Target, 30S ribosomal protein S16 from Fokinia (possibly one domain of it): MSLKIRLARTRGKPFRIVAADVRAPRDGKFKYNLGYYNPVLNCEPSDKFKIDLEKAEFLISQGAQVSKRVAKLMSLCTEKNIIKR

Starting binder, a nanobody of 124 residues: QVQLVESGGGSVQAGGSLRLSCAASGSSISTYVNAWFRQAPGKGREGVAVILGVAFSFDAVKGRFTISQDNAKNTLYLQMNSLKPEDTAMYYCAADSLDSDGFSFNNPNYYDYWGQGTQVTVSS

Folding the sequences together gives this model.
């Protein structure tokens, strides 16, 4: 099974950052919820997204792909955007 | 276009440390995903560590190797601690601008730019 870390839309809520099978539809099921991204918030860019980076790192090490939009968020990531466990 | 040149390789006894450097020119590495790969004789290139905003090390070297970068010097680093004979390989730095959709950080086919490599040899 190949996983892809991508954005998933939810009705009336911000995007989820999810890991899902690469063959799954975009609004289909996913295996992991890794965080959120709300592009429409009127706030600082650092407050628009959070990501569980430890879990994302693990999935990436196992060969998960990362969508372009999630890769861009990761390039902007600082300590403020990391979900701590 | 970015050009990458590795340095810092050499021979070291097991348990030792080395720090590899990758000098970049032509473009700022701050806008790229940057990685270290390695290739042992008769094997394919294996991802070692990647940095994109934050740093990751892959399973074989987790806890022992740390990737970092200095954007002011346009240089990528790999700190290698607790070296083992199985770490013996040619080490390459690699970079990509993330232009394509669906990027796999530990797959060498996704990186457009490569250095020529620096040899690391770890003896018992």
């Amino acid at each position: 099974m190949s996983l892809k870390i991508r954005l998933a839309r939810t009705r009336g809520k911000p995007f989820r950052i999810v890991a899902a099978d690469v063959r799954a539809p975009r609004d289909g099921k996913f295996k992991y919820n890794l965080g959120y991204y709300n592009p429409v918030l009127n706030c600082e860019p650092s407050d628009k997204f959070k990501i569980d980076l430890e879990k994302a790192e693990f999935l990436i090490s196992q060969g998960a792909q990362v969508s372009k939009r999630v890769a861009k968020l990761m390039s902007l990531c600082t300590e403020k955007n990391i979900i701590k466990r | 276009q970015v050009q990458l040149v590795e340095s810092g390789g050499g021979s070291v006894q097991a348990g030792g440390s080395l720090r590899l450097s990758c000098a970049a020119s032509g473009s700022s590495i701050s806008t790229y995903v940057n990685a270290w790969f390695r290739q042992a004789p008769g094997k394919g290139r294996e991802g070692v560590a990647v940095i994109l905003g934050v740093a990751f090390s892959f399973d074989a070297v987790k806890g022992r190797f740390t990737i970092s970068q200095d954007n002011a010097k346009n240089t990528l680093y790999l700190q290698m601690n607790s070296l083992k004979p199985e770490d013996t390989a040619m080490y390459y730095c690699a970079a990509d601008s993330l232009d394509s959709d669906g990027f796999s950080f530990n797959n060498p086919n996704y990186y457009d730019y490569w250095g020529q490599g620096t040899q690391v040899t770890v003896s018992s």

S16 is a component of the small ribosomal subunit. Residues of both proteins are numbered sequentially along the chains shown. Structures and outcomes alike were computed: nothing was measured in a laboratory, and each effect was called from a structure prediction model's own rating of the interface.

The modelled site on the target combined helical residues (L53, E57, I60, S61, Q62, K68, A71, K72, M74, S75), strand residues (K4, I5, R6, Q65, V66, S67) and loop residues (G63, A64, C77). It therefore offered greasy patches, several positive charges and exposed backbone.

In the starting binder, CDR2 supplied L52 against target A71, M74 and S75, V54 against L53, F56 against L53, E57 and M74, and F58 against I60 and S61, while D59 hydrogen-bonded to Q62. In CDR3, L98 touched target A71, the backbone of D99 hydrogen-bonded to K68, and D101 formed a salt bridge with K4 and a hydrogen bond to the backbone of K68. F103 paired backbone to backbone with V66, and F105 lay against I60, V66 and M74. Each design below was compared with the reference, meaning the best design so far.

## Design 1: L52→I

The sequence containing L52→I was predicted to bound the target about as tightly as the starting binder, which stayed the reference. Leucine 52, in CDR2, had rested on target A71, M74 and S75. The model did not place the isoleucine with confidence, so its contacts are uncertain. The two side chains are equally greasy and equal in size, which may be why little changed.

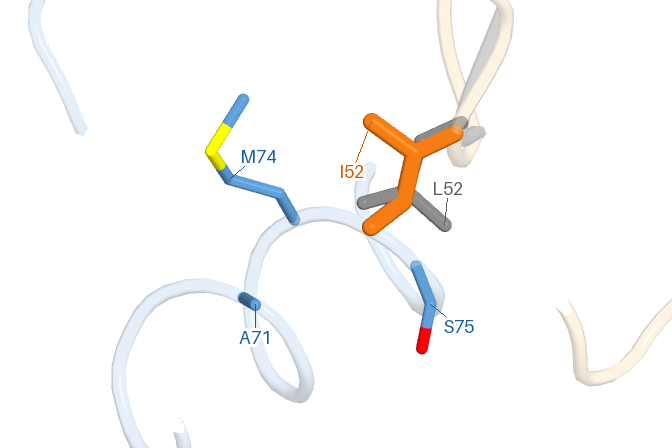
L52→I near target residues A71, M74 and S75, with the old side chain in gray, the new one in orange and the target's residues in blue. Dashes in these pictures mark polar contacts in a single prediction; the description keeps to bonds found in a majority of the models.

## Design 2: F105→V

What was modelled here was F105→V, and it appeared to impair predicted binding; the reference was kept. Phenylalanine 105, in CDR3, had covered target I60, V66 and M74, a wholly greasy patch. Valine had no confident placement there. It is also greasy but much smaller and lacks the ring, so it probably could not cover the same surface.

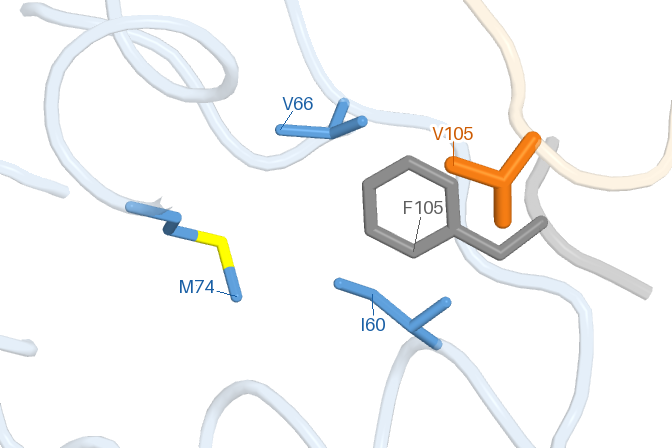
F105→V near target residues I60, V66 and M74.

## Design 3: L52→Y, G53→N, A55→G and L98→I

Consider L52→Y, G53→N and A55→G in CDR2 together with L98→I in CDR3. Relative to the reference, the predicted affinity was lowered, and none of the four was carried forward. Before the change, L52 had lain on target A71, M74 and S75, and L98 on A71. G53 had only grazed M74, S75 and C77, and A55 had grazed E57. None of the new residues was placed confidently. Bulkier, more polar side chains at 52 and 53 may have suited this tight greasy edge poorly, but the design could not separate the four effects.

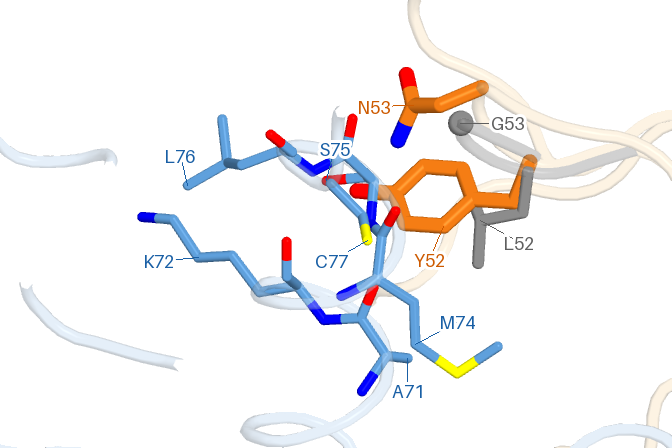
L52→Y and G53→N, laid onto the earlier design's pose, near target residues A71, K72, M74, S75, L76 and C77.

## Design 4: L98→I

The binder bearing L98→I alone was predicted to engage the target far more tightly than the reference did, and it became the new reference. Residue 98 sits in CDR3, and both leucine and isoleucine rested on target A71. A greasy side chain suits that small alanine surface in either case, so the listed contact does not explain so large a gain. The result also suggests that the loss in the previous design came from its other replacements, alone or in combination.

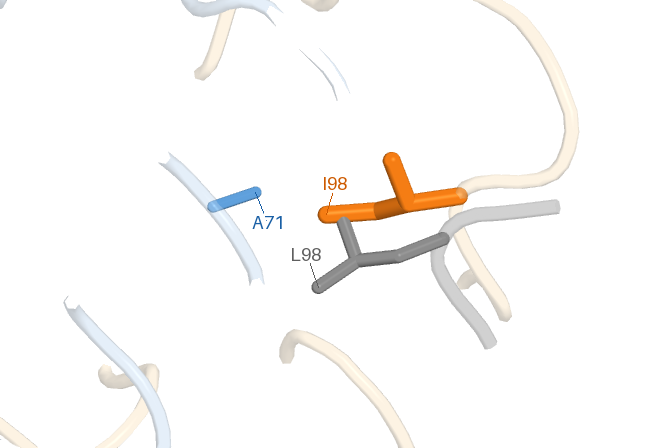
L98→I near target residue A71.

## Design 5: F105→Y

The sequence containing F105→Y was predicted to bind the target more loosely, and the reference stood. Tyrosine kept the contacts with target I60 and V66 but lost the one with M74. Elsewhere, binder D101 gained a contact with K68, and S104 gained a hydrogen bond to the backbone of G63. These gains did not compensate. Tyrosine differs from phenylalanine only by a polar hydroxyl, which was probably unwelcome in a greasy patch.

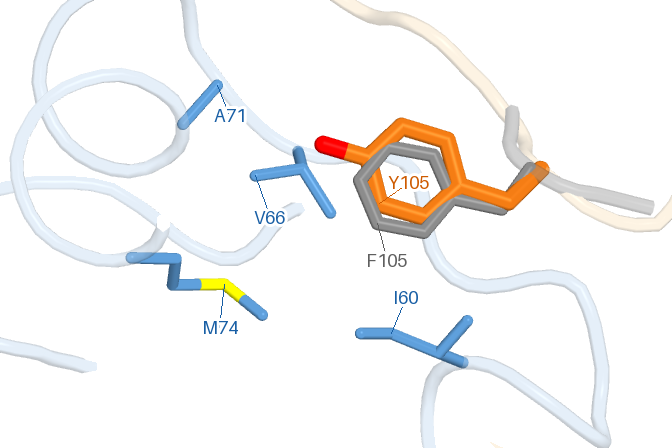
F105→Y near target residues I60, V66, A71 and M74.

## Design 6: F56→I, D99→E, F103→L and N106→T

This model carried F56→I in CDR2 with D99→E, F103→L and N106→T in CDR3, and the set appeared to impair predicted binding. The reference was unchanged. F56 had spanned target L53, E57, I60 and M74, whereas isoleucine touched only E57. Glutamate 99 gained a salt bridge with K68, and L103 kept the backbone pairing with V66. Threonine 106 touched S61 but lost asparagine's hydrogen bond to that residue's backbone. The salt bridge between binder K62 and target E57 disappeared, as did the contact between F105 and M74. The smaller side chain at 56 may have contributed, though no single replacement can be blamed.

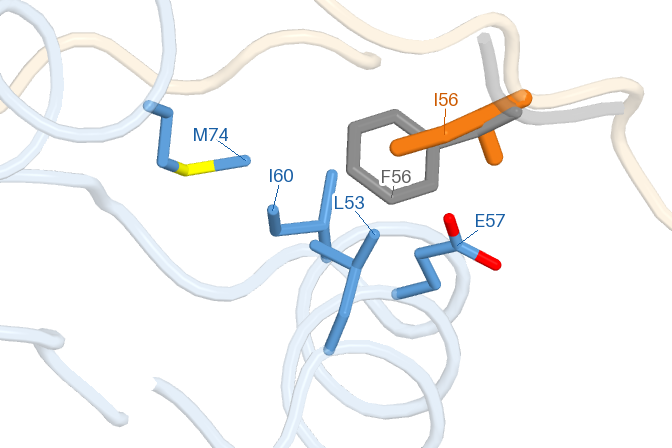
F56→I near target residues L53, E57, I60 and M74.

## Design 7: S100→D

Consider S100→D, a single replacement in CDR3. Relative to the reference, the predicted affinity was lowered by a large margin, and serine was retained. Serine 100 had merely skimmed target K68, and the aspartate was not placed with confidence. A negative charge near a lysine might have been expected to help, so the contacts leave this result unexplained.

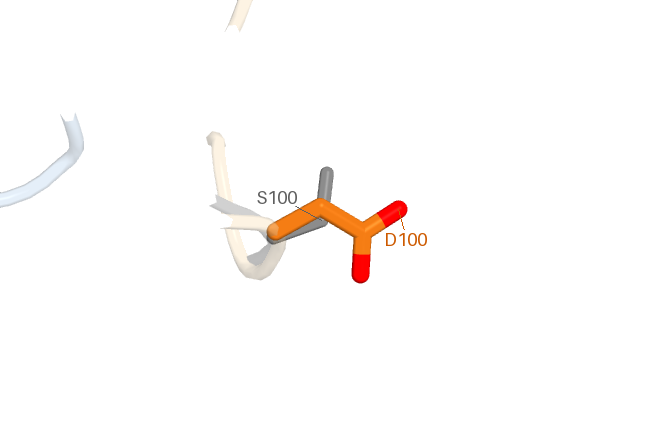
S100→D, with no target residue close enough to be drawn.

## Design 8: G102→Y

The binder bearing G102→Y was predicted to engage the target more tightly than the reference did, and it became the new reference. Glycine 102, in CDR3, had offered only a backbone-to-backbone hydrogen bond with target V66. Tyrosine spread over K4, R6, Q65, V66 and S67. D101 gained a backbone pairing with K68 but lost its salt bridge with K4 and its contact with S67, and I98 moved off A71. The likely reason for the net gain is that a large aromatic side chain covered a strand surface that glycine had left bare.

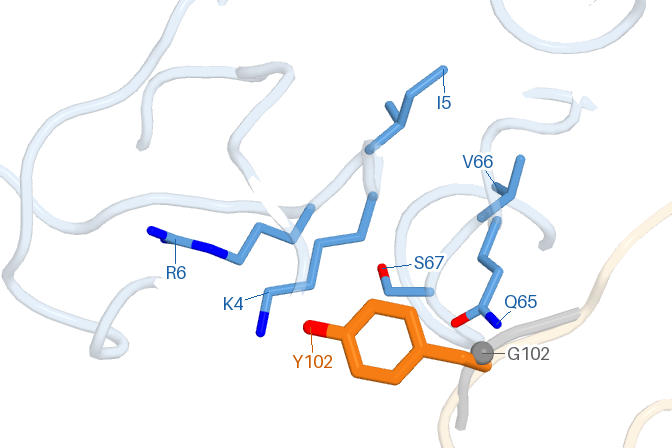
G102→Y near target residues K4, I5, R6, Q65, V66 and S67.

## Design 9: L52→K, S57→Y, D101→K and S104→R

The sequence containing L52→K and S57→Y in CDR2, with D101→K and S104→R in CDR3, was predicted to bind the target far more loosely. All four were dropped. L52 had rested on target A71 and S75, and D101 had paired backbone to backbone with K68. S57 had brushed E57, and S104 had brushed G63 and Q65. No replacement was placed confidently. Three added positive charges facing a site that contains K4, R6, K68 and K72 may have caused repulsion, although the four effects were not separated.

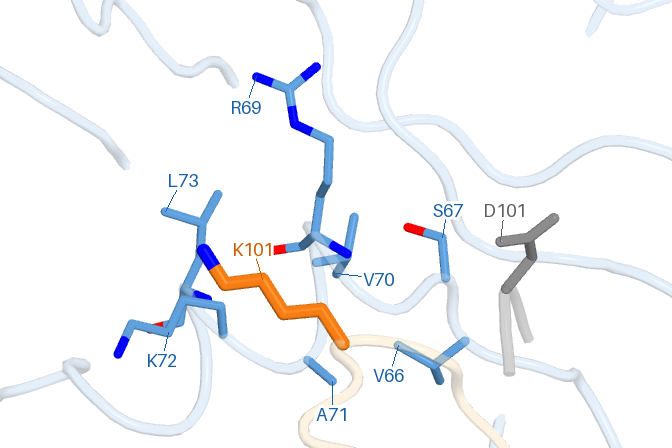
D101→K, laid onto the earlier design's pose, near target residues V66, S67, R69, V70, A71, K72 and L73.

## Design 10: F103→M

What was modelled here was F103→M, and it appeared to impair predicted binding severely, so the reference kept its phenylalanine. Residue 103, in CDR3, had met the target through a backbone-to-backbone hydrogen bond with V66. Methionine had no confident placement. Because the listed contact did not involve the side chain, it offers no explanation for the size of the loss.

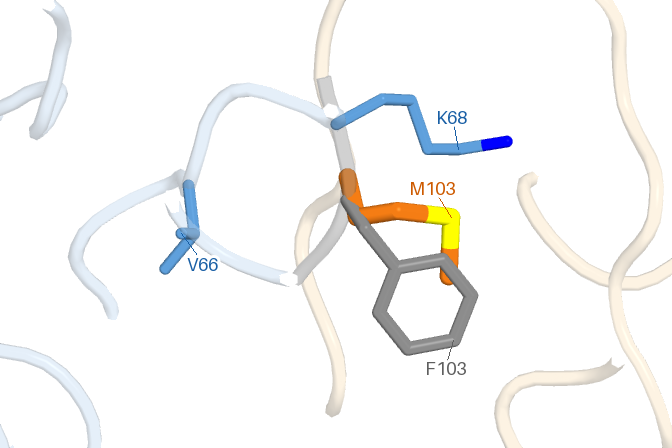
F103→M near target residues V66 and K68.

## Design 11: F58→Y, S100→G, S104→D and Y110→I

Consider F58→Y in CDR2 with S100→G, S104→D and Y110→I in CDR3. Relative to the reference, the predicted affinity was far lower, and the set was discarded. F58 had rested on target S61, and Y110 had hydrogen-bonded to Q65. S100 had skimmed K68, and S104 had skimmed G63 and Q65. None of the new side chains was placed confidently. Isoleucine's side chain cannot form the hydrogen bond that tyrosine made, which may have cost something, but the combination hides each contribution.

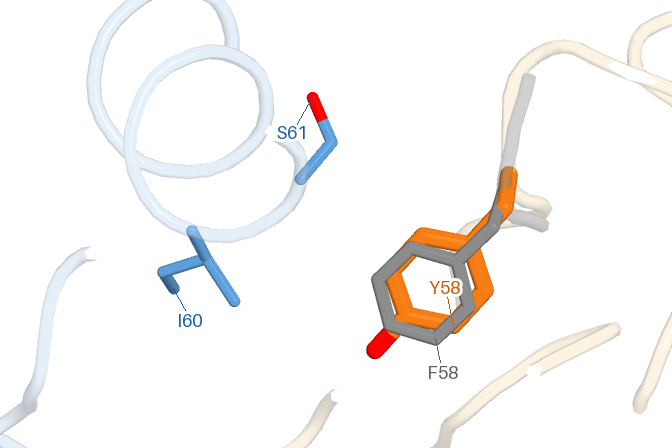
F58→Y near target residues I60 and S61.

## Design 12: L52→V

The binder bearing L52→V was predicted to engage the target less tightly than the reference did, and leucine stayed. Leucine 52 had touched target A71 and S75, while valine reached only S75. Valine is equally greasy but one carbon smaller, so it probably left A71 less well covered.

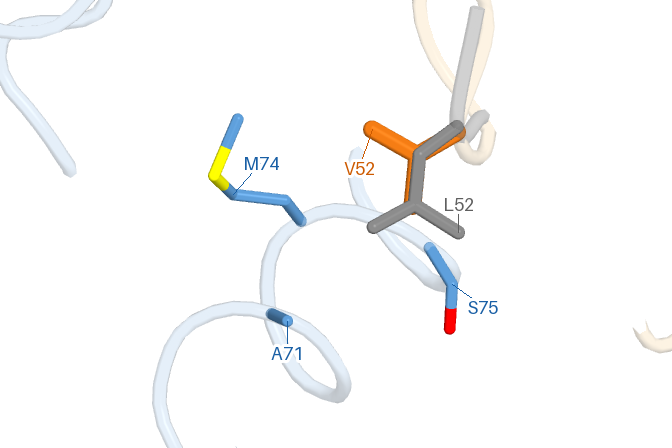
L52→V near target residues A71, M74 and S75.

## Design 13: D112→N

The sequence containing D112→N was predicted to bind the target more tightly, and it became the new reference. Residue 112 lies late in CDR3 and had no steady contact with the target either as aspartate or as asparagine. The replacement removed a negative charge at nearly constant size. Any benefit was presumably indirect, and the contacts do not show how it arose.

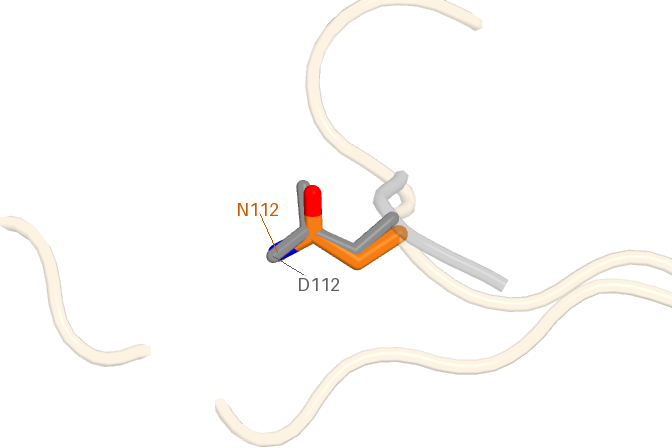
D112→N, with no target residue close enough to be drawn.

## Design 14: V33→I

This model carried V33→I, which appeared to leave predicted binding essentially unaffected; the reference was not replaced. Residue 33, in CDR1, made no steady target contact before or after. Binder I98 lost its contact with target K68, without a visible penalty. Adding one carbon to a greasy side chain away from the interface is a mild change, consistent with the result.

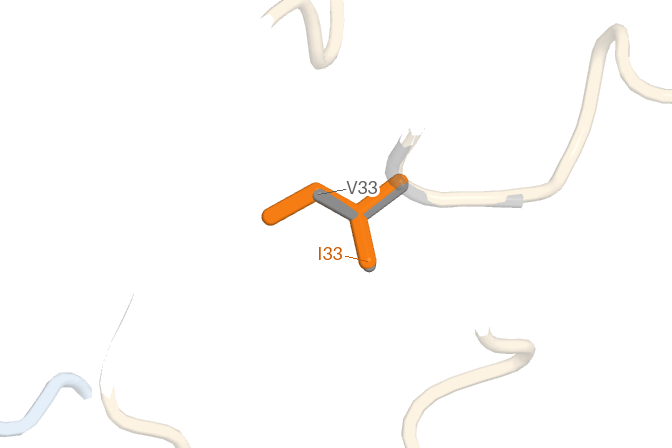
V33→I, with no target residue close enough to be drawn.

## Design 15: L52→I, I98→L, D99→S and F103→M

Consider L52→I in CDR2 with I98→L, D99→S and F103→M in CDR3. Relative to the reference, the predicted affinity was raised, and all four were carried forward. Isoleucine 52 touched target M74 and S75, where leucine had touched A71 and S75. Leucine 98 rested on A71 and hydrogen-bonded to K68 through its backbone, whereas isoleucine had only touched K68. Residue 99 still grazed K68, and methionine 103 preserved the backbone pairing with V66. The extra contacts at 98 may have helped, but the gain belongs to the set. F103→M had fared very differently alone in an earlier reference, so its effect appears to depend on context.

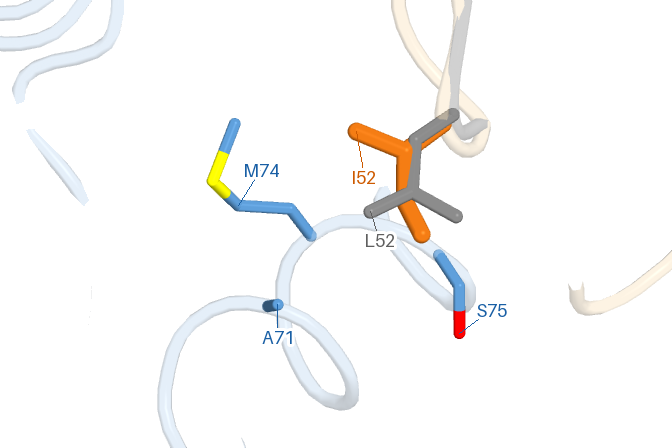
L52→I near target residues A71, M74 and S75.

## Design 16: F56→A

The binder bearing F56→A was predicted to engage the target less tightly than the reference did, and phenylalanine was kept. It had covered target L53, E57, I60 and M74; alanine retained only a hydrogen bond from its backbone to E57. I52 gained A71, but three contacts vanished: K62 with E57, the backbone of L98 with K68, and F105 with M74. Alanine is probably too small to fill the space left by the ring.

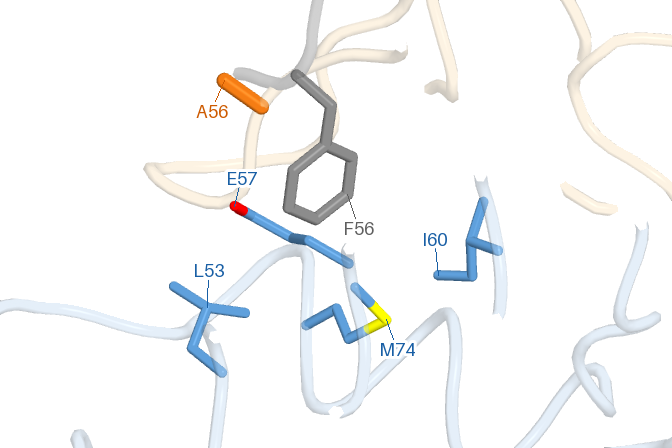
F56→A near target residues L53, E57, I60 and M74.

## Design 17: M103→L

The sequence containing M103→L was predicted to bind the target more loosely, and methionine stayed in the reference. Both residues made the same backbone-to-backbone hydrogen bond with target V66. The contacts therefore do not account for the loss.

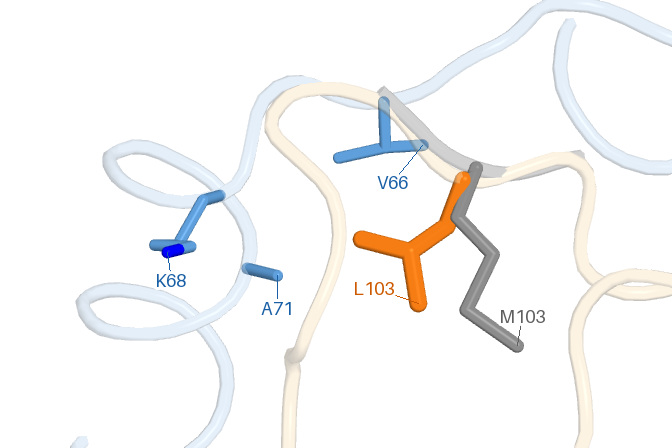
M103→L near target residues V66, K68 and A71.

## Design 18: G53→K

What was modelled here was G53→K, and it appeared to impair predicted binding, leaving the reference as it was. Glycine 53, in CDR2, had just grazed target M74 and S75. Lysine lay against S75, but F105 lost its contact with M74. A long, charged side chain probably fitted poorly beside this greasy surface.

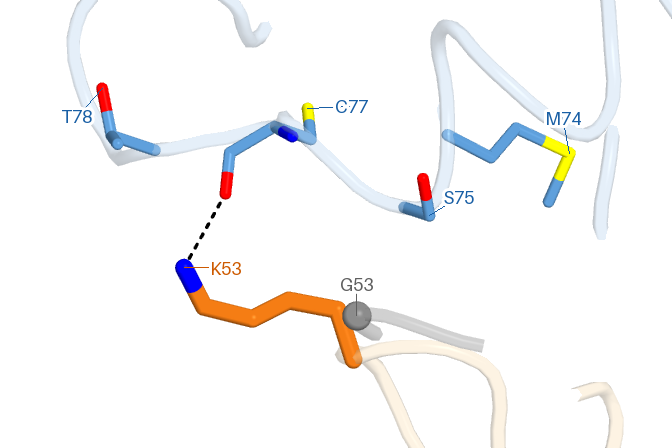
G53→K near target residues M74, S75, C77 and T78.

## Final sequence

The best design overall was the one that introduced L52→I, I98→L, D99→S and F103→M together, on top of G102→Y and D112→N. It was predicted to bind far more tightly than the starting binder, with a confidently modelled interface. Residue 98 had returned to its original leucine.

Final binder: QVQLVESGGGSVQAGGSLRLSCAASGSSISTYVNAWFRQAPGKGREGVAVIIGVAFSFDAVKGRFTISQDNAKNTLYLQMNSLKPEDTAMYYCAADSLSSDYMSFNNPNYYNYWGQGTQVTVSS

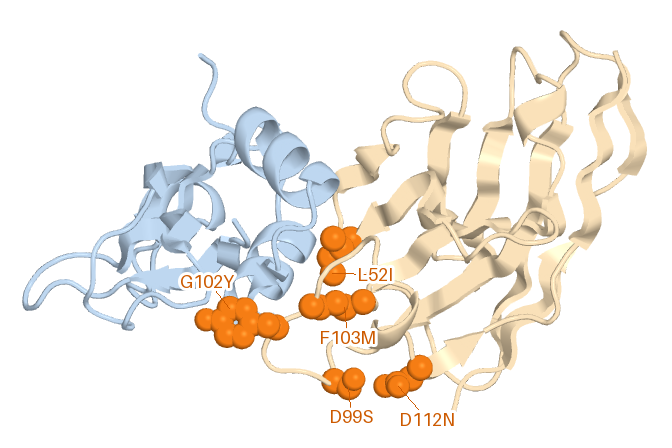
The whole final complex, with the target in pale blue, the binder in pale orange and the side chains that differ from the start as orange spheres.

## What this target wants from a binder

The predictions favored a greasy CDR2 surface against the target's helices. Position 56 called for phenylalanine, which covered L53, E57, I60 and M74; alanine was worse, and isoleucine lost within a set. Position 52 favored leucine or isoleucine over valine, while tyrosine and lysine appeared only in losing sets. Position 53 was best left as glycine.

In CDR3, phenylalanine at 105 suited I60, V66 and M74 better than valine or tyrosine did. Tyrosine at 102 was favored for covering K4, R6, Q65 and S67. Position 98 needed a greasy side chain, with the choice between leucine and isoleucine depending on context. Position 103 served through its backbone pairing with V66, yet its side chain still mattered: methionine lost alone but was part of the winning set, where leucine was a poorer substitute.

The predictions advised against aspartate at 100 and, more tentatively, against adding positive charge at 52, 101 and 104 near the target's lysines and arginine. They also favored keeping the polar contacts of S104, N106 and Y110 with G63, S61 and Q65, though changes there were tried only in sets. Asparagine at 112 was favored for reasons the contacts do not reveal.